# Substitutions in a helical minibinder against a LysM domain-containing protein

The starting design was an 83-residue minibinder that sat with its first two helices against a LysM domain-containing protein from Chloroflexota. All structures and binding outcomes described here came from a prediction model, and none was measured.

Target sequence: MIRYLYVFILSQQMKRRDTMPKLEGDNLSAVYKKLAAEKRTEFARKVALLKTKAEHKVAAGETLSALALKYYGKSAKDYWMLIYEANKAAIGENPNVIKAGMVLKVPDLPEDMK

Starting design: DDEEREYMQAFEDQLNNLAANVKEGGMSETTILAAIDRYERLYRERGVLSERLRRRIDELRRRVREAGGNPEEFLRTFEELRQ

Modelled complex:
């Protein structure tokens, strides 16, 4: 149940970041969205720290999932999202559209994905 | 079953990518067929080319050849095979 103690504990955990949600009028959707945003930020930071395993020149019709299969042996979204995040500035907001001639950095797999 | 679903999703991702590139005015029949062949070879080399996936790829190749270079027919084919 939502308790003053739960909210108090959450607020103590978040003080260092000045990201404490408002207590009055709070709802679980706002807390959930904030936690999801923090998770996305951590993923981006994690990927930024990975060394580059390879650079791949995109052929016509290639997809991120095919590249993940080629370099990681796995085509699932978690794997191709690594490549997307490492090259998001070049690819843009639509991961379905990578163009022939792009040179994409393929990051090493993090240890927890091996 | 999760692995099969993964590779069928990857097939759908290829169809979405092909559609996007055709819409940008970009792909001839020859280029599309080369992309399909490259895709099939990768899956075969990785040992993940199931009979179901192979049949979907063969059907895609057949429909692309039948489209006669017509971008609207390519897009129709990609949409129909995505289902």
């Amino acid at each position: 149940m939502i308790r003053y103690l739960y909210v108090f504990i959450l607020s103590q955990q978040m003080k260092r970041r000045d990201t404490m949600p408002k207590l009055e009028g709070d709802n679980l959707s706002a807390v959930y969205k904030k936690l999801a945003a923090e998770k996305r930020t951590e993923f981006a930071r994690k990927v930024a720290l990975l060394k580059t395993k390879a650079e791949h020149k995109v052929a016509a019709g290639e997809t991120l999932s095919a590249l993940a299969l080629k370099y990681y042996g796995k085509s699932a979204k978690d794997y191709w999202m690594l490549i997307y995040e490492a090259n998001k500035a070049a690819i843009g907001e639509n991961p379905n559209v990578i163009k022939a001639g792009m040179v994409l950095k393929v990051p090493d797999l993090p240890e927890d994905m091996k | 079953d999760d692995e099969e679903r993964e590779y069928m999703q990857a097939f759908e991702d290829q169809l979405n990518n092909l559609a996007a590139n055709v819409k940008e005015g970009g792909m001839s029949e020859t280029t599309i067929l080369a992309a399909i062949d490259r895709y099939e070879r990768l899956y075969r080399e990785r040992g993940v080319l199931s009979e179901r996936l192979r049949r979907r790829i063969d059907e895609l190749r057949r429909r692309v050849r039948e489209a006669g270079g017509n971008p609207e027919e390519f897009l129709r084919t990609f949409e129909e095979l995505r289902q």

On binder helix 1, Glu6 hydrogen-bonded to the target's Ser75 and Ala76, Asn17 met its Thr63 and the backbone of its Asn96, and Glu24 formed a salt bridge with its Lys99. On helix 2, Ala35 and Arg38 lay against the target loop from Ala59 to Glu62, while Tyr39, Leu42, Tyr43 and Arg46 covered the target helix carrying Ala66, Leil69 and Lys70.

Each round altered the working design, meaning the best binder so far, and its substitutions were kept only if the variant ranked higher.

## The two contact helices

Round 1, Leu42Ile/Tyr43Trp/Arg46Tyr, ranked lower than the start. All three original side chains had rested on target Leu69, and Arg46 had also hydrogen-bonded to the backbone there. The variant could not be placed reliably. A β-branched residue and two bulky rings may have fitted this patch poorly, but their effects could not be separated.

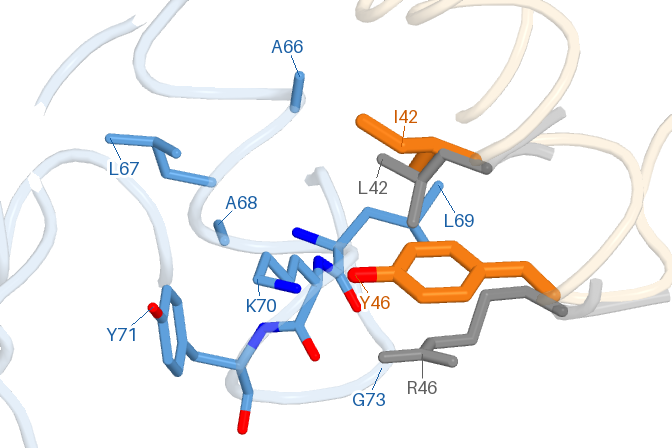
Arg46Tyr and Leu42Ile laid onto the earlier pose near target Ala66, Leu69 and Lys70, with old side chains gray, new ones orange and target residues blue. Only one of the repeated predictions is pictured each time, with dashes for its possible hydrogen bonds; the description keeps to bonds found in a majority of the models.

Round 2, Glu24Val/Glu80Arg/Leu81Phe, was expected to give a weaker binder. Valine could not keep the salt bridge from Glu24 to target Lys99, and no dependable pose emerged. That loss was a plausible cause, although the two helix 4 substitutions, at positions without steady target contact, could have affected the fold.

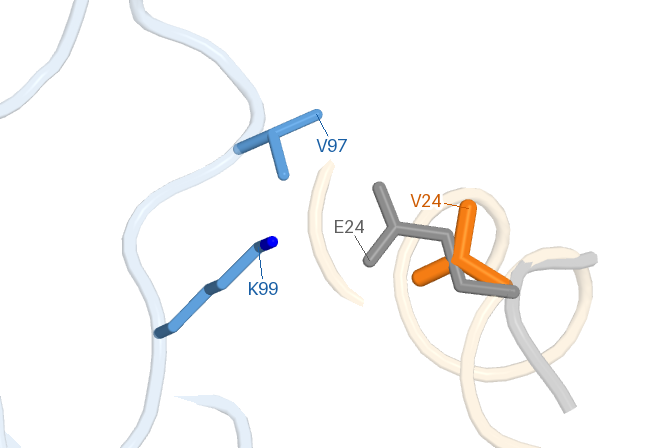
Glu24Val overlaid on the earlier pose beside target Val97 and Lys99.

In round 3, Ala10Val ranked higher and became the working design. On helix 1, alanine had only grazed target Ser65 and Ser75, whereas valine packed against Ser65 and Ala66, so its two extra methyl groups probably filled a small gap. Binder Asp13 also gained contact with target Thr63 and a hydrogen bond to Ser65, while a few other contacts, including binder Ala35 against target Gly61, fell away.

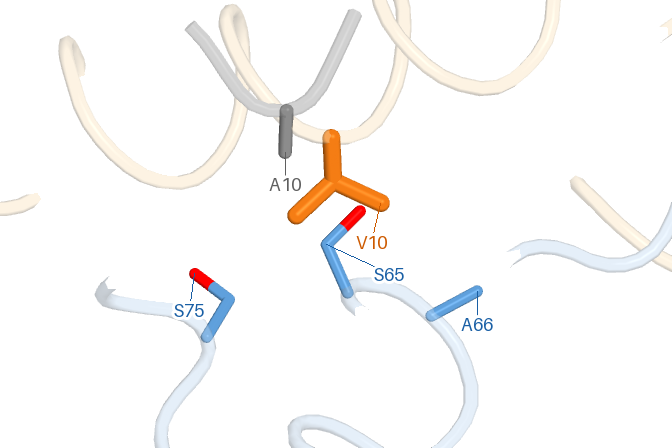
Ala10Val with target Ser65, Ala66 and Ser75.

Round 4 tried Tyr39Arg/Leu42Phe/Arg46Ser, which ranked far lower. In the working design, Tyr39 hydrogen-bonded to the backbone of target Gly61, Leu42 sat among target Ala66, Leu69 and Lys70, and Arg46 bonded to the Leu69 backbone. With all three replaced, the model found no convincing arrangement. Phenylalanine may have crowded the site, and serine was probably too short to reach.

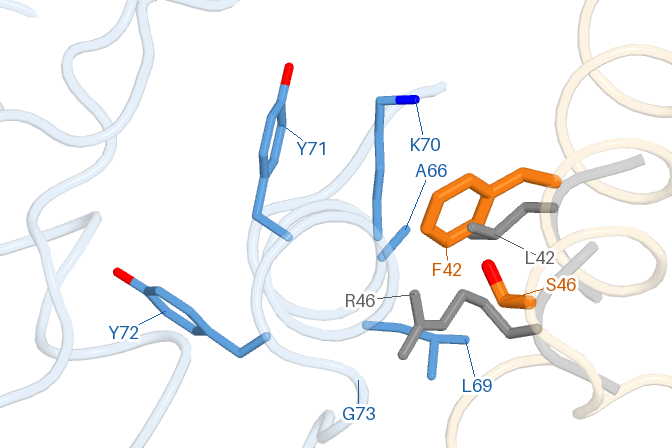
Leu42Phe and Arg46Ser superimposed on the earlier pose near target Ala66, Leu69, Lys70 and Gly73.

## The end of helix 1 and the periphery

Gly25Glu, in round 5, was expected to make a much weaker binder. Gly25 had no steady target contact, yet the variant's placement became uncertain. The contacts did not explain this.

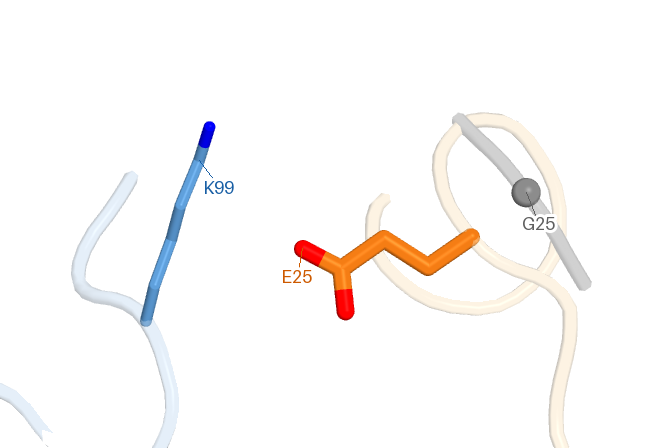
Gly25Glu near target Lys99.

Round 6, Thr77Val, ranked lower. Neither residue at this helix 4 position touched the target consistently, so the interface offered no explanation.

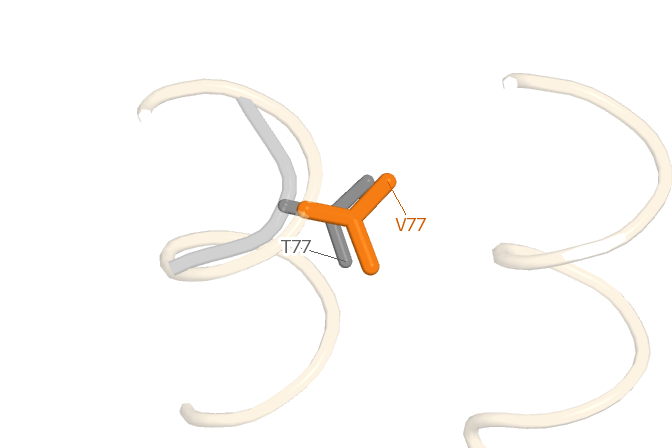
Thr77Val, with no target residue close enough to draw.

Round 7 combined Gln14Met/Gly25Glu/Arg46Lys and ranked higher, so all three were carried forward. Met14, like the glutamine before it, only brushed the target, and Glu25 just reached target Lys99. Arg46 had lain against target Leu69 and Gly73; Lys46 lay along Leu69 and Lys70, moving the backbone hydrogen bond to Lys70. Binder Arg38 and Tyr39 both gained contact with target Glu62, and Tyr39 bonded to the backbone of target Thr63.

No single substitution could take the credit. Gly25Glu had been very costly alone, so its effect apparently depended on the accompanying changes.

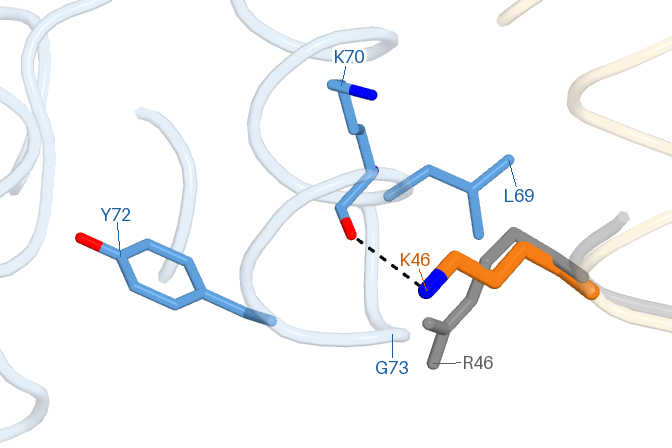
Arg46Lys with target Leu69, Lys70, Tyr72 and Gly73.

## Facing the target's Gly61 loop

With Leu18Arg, round 8 ranked far lower. Leu18 on helix 1 had made only glancing contact with target Gly61, and the arginine variant had no trustworthy pose. The leucine may have mainly supported the binder's own packing, a job poorly suited to a charged side chain.

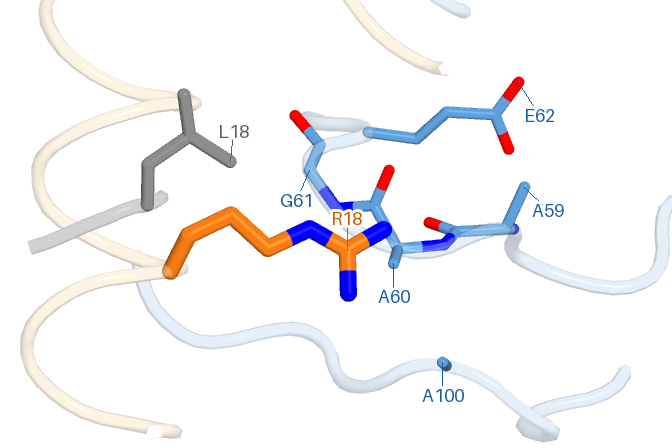
Leu18Arg laid onto the earlier pose by target Ala59, Ala60, Gly61 and Glu62.

Round 9, Glu24Ser/Met27Ala/Tyr39Gln, was expected to yield a much weaker binder. Glu24 had paired with target Lys99, the loop residue Met27 had skimmed target Ala60, and Tyr39 had hydrogen-bonded to target Gly61 and Thr63. The variant did not settle into a clear position. Losing the salt bridge may have contributed, but it was not tested alone.

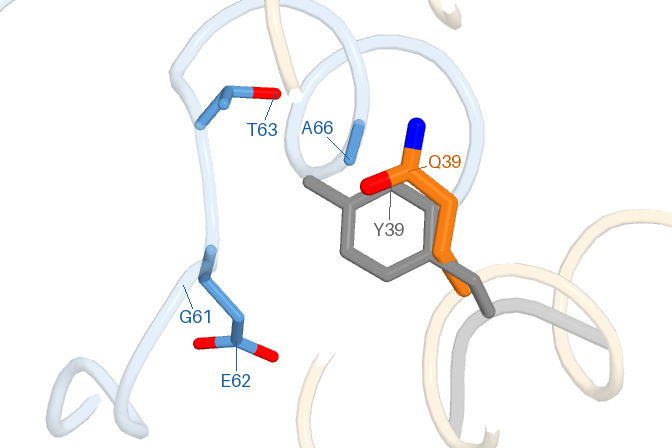
Tyr39Gln with target Gly61, Glu62, Thr63 and Ala66.

Met14His/Asn17Ser/Glu25Trp ranked far lower in round 10. His14 stayed as marginal as Met14. Asn17 had spanned two target loops, resting on Gly61 and Thr63 while bonding to the Ile98 backbone; the shorter serine bonded only to the backbone of Gly61 and Glu62. Trp25 packed against target Val97 and Lys99, but the salt bridge from binder Glu24 disappeared, and binder Glu6 and Val10 lost some packing. The new contacts apparently did not repay those losses.

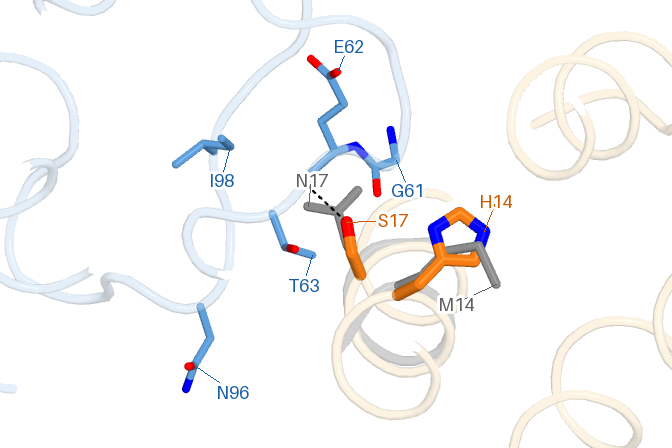
Asn17Ser and Met14His with target Gly61, Glu62, Thr63, Asn96 and Ile98.

## Helix 2, from target Leu69 to Ala60

Round 11 introduced Leu18Pro/Glu24Gln/Leu42Tyr, and a much weaker binder was expected. No reliable pose remained, and each substitution offered a possible reason. Proline tends to break helices, glutamine lacked the charge that paired with target Lys99, and tyrosine was bulkier than the leucine seated among target Ala66, Leu69 and Lys70.

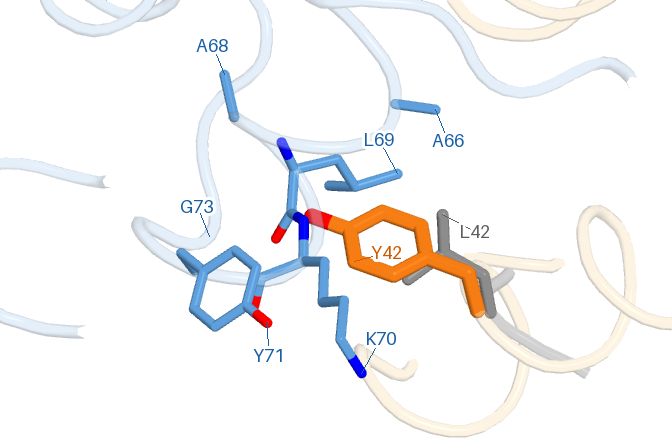
Leu42Tyr overlaid on the earlier pose at target Ala66, Leu69 and Lys70.

In round 12, Val10Ile/Arg38Gln/Lys46Arg ranked far lower. Val10 had fitted against target Ser65 and Ala66, Arg38 had bonded to the backbone of target Ala60, and Lys46 to that of target Lys70. The variant's docking was uncertain. Since earlier working designs had accommodated Arg46, the larger isoleucine or the loss of Arg38 seemed likelier causes, though neither was isolated.

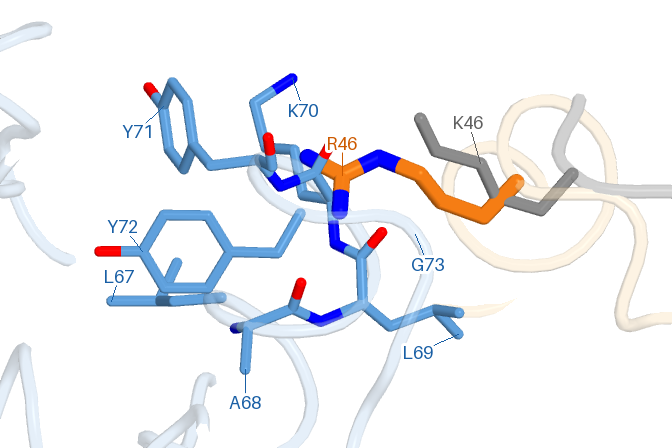
Lys46Arg superimposed on the earlier pose near target Leu69, Lys70 and Gly73.

Round 13, Tyr43Phe, was expected to give a stronger binder and was kept. Both rings packed against target Leu69, and binder Glu6 and Val10 actually lost some contact, so the contacts did not account for the gain. Possibly a ring without a hydroxyl better suited this nonpolar spot.

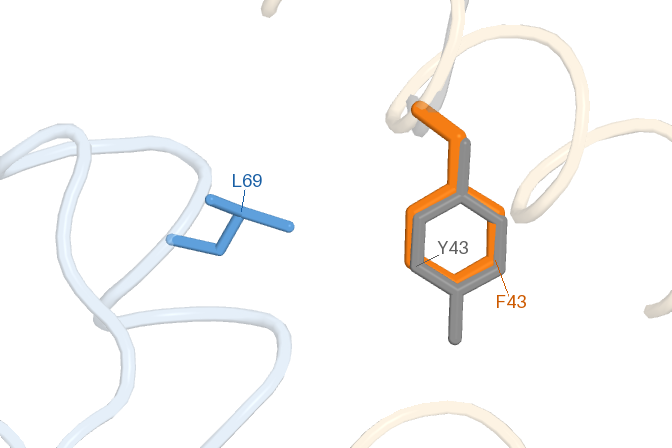
Tyr43Phe beside target Leu69.

Leu42Glu ranked far lower in round 14. Leucine had nestled against target Ala66, Leu69 and Lys70, while the glutamate variant could not be positioned with confidence. Burying a carboxylate on this largely nonpolar surface probably cost more than the nearby lysine could offset.

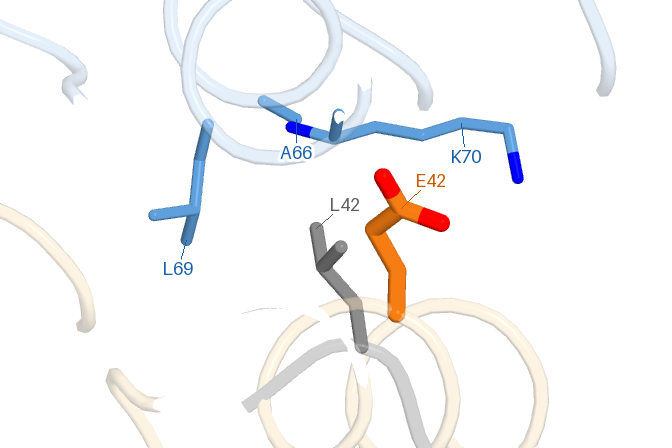
Leu42Glu laid onto the earlier pose at target Ala66, Leu69 and Lys70.

Round 15 made Ala35Leu, expected to be a much weaker binder. Alanine had lightly touched target Ala60, and leucine left no well-defined complex. There was probably too little room beside the target loop for the larger side chain.

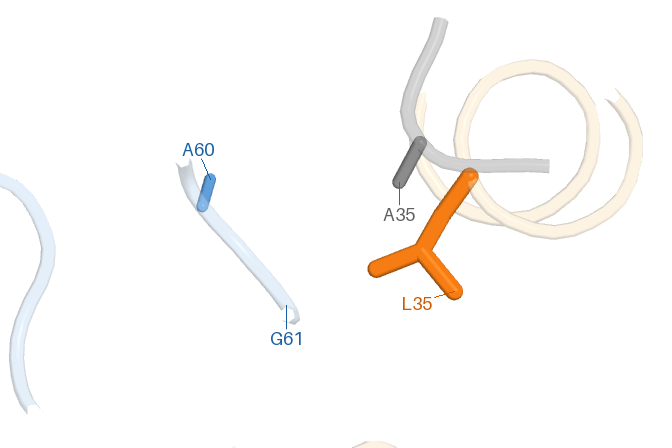
Ala35Leu near target Ala60 and Gly61.

Round 16, Tyr7His/Ile36Val/Tyr39Gln, ranked higher and was adopted. Position 7 still only grazed target Leu69 and Ser75, and position 36 still had no steady target contact. Gln39 gave up the tyrosine's packing and its hydrogen bonds to target Gly61 and Thr63, keeping just a light touch on Ala66. Meanwhile, binder Val10 regained target Ser65, and binder Asn17 regained its bond to the backbone of target Ile98.

Helix 1 may have seated better, but no substitution could be singled out. Tyr39Gln had also appeared in round 9, a reminder that a poor combination need not condemn each of its parts.

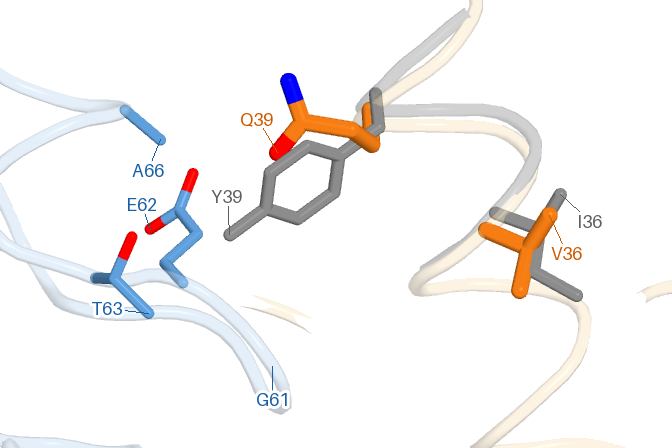
Tyr39Gln and Ile36Val with target Gly61, Glu62, Thr63 and Ala66.

## The interface as a whole

The best design came from round 16 and ranked far higher than the start. It carried Tyr7His/Ala10Val/Gln14Met/Gly25Glu/Ile36Val/Tyr39Gln/Tyr43Phe/Arg46Lys, and its interface was predicted with confidence.

Final design: DDEEREHMQVFEDMLNNLAANVKEEGMSETTILAAVDRQERLFREKGVLSERLRRRIDELRRRVREAGGNPEEFLRTFEELRQ

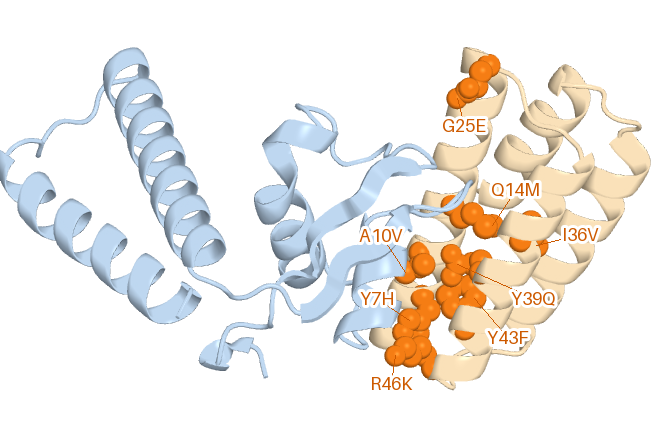
The final complex, with the target pale blue, the binder pale orange and side chains that differ from the start as orange spheres.

The predictions favored closely fitted nonpolar side chains over the target helix: binder Val10 against Ser65 and Ala66, binder Leu42 against Ala66, Leu69 and Lys70, and binder Phe43 against Leu69. Of the retained substitutions, only Ala10Val and Tyr43Phe were shown to raise the ranking on their own.

Around that patch, they favored polar side chains, many reaching the target's backbone. Binder Glu6 bonded to target Ser75 and Ala76, Asp13 to target Ser65, Asn17 to target Ile98, Arg38 to target Ala60 and Lys46 to target Lys70, while acidic Glu24 paired with target Lys99. Every variant that replaced Glu24 ranked lower, though always alongside other changes. The binder's Tyr39, despite its extensive contacts, was dispensable in at least one setting.

On the binder, the predictions argued against a negative charge at position 42, a bulky residue at 35 and arginine at 18. Less certainly, since these appeared only in combinations, they also disfavored aromatic rings at 42 and shorter side chains at 17 and 38.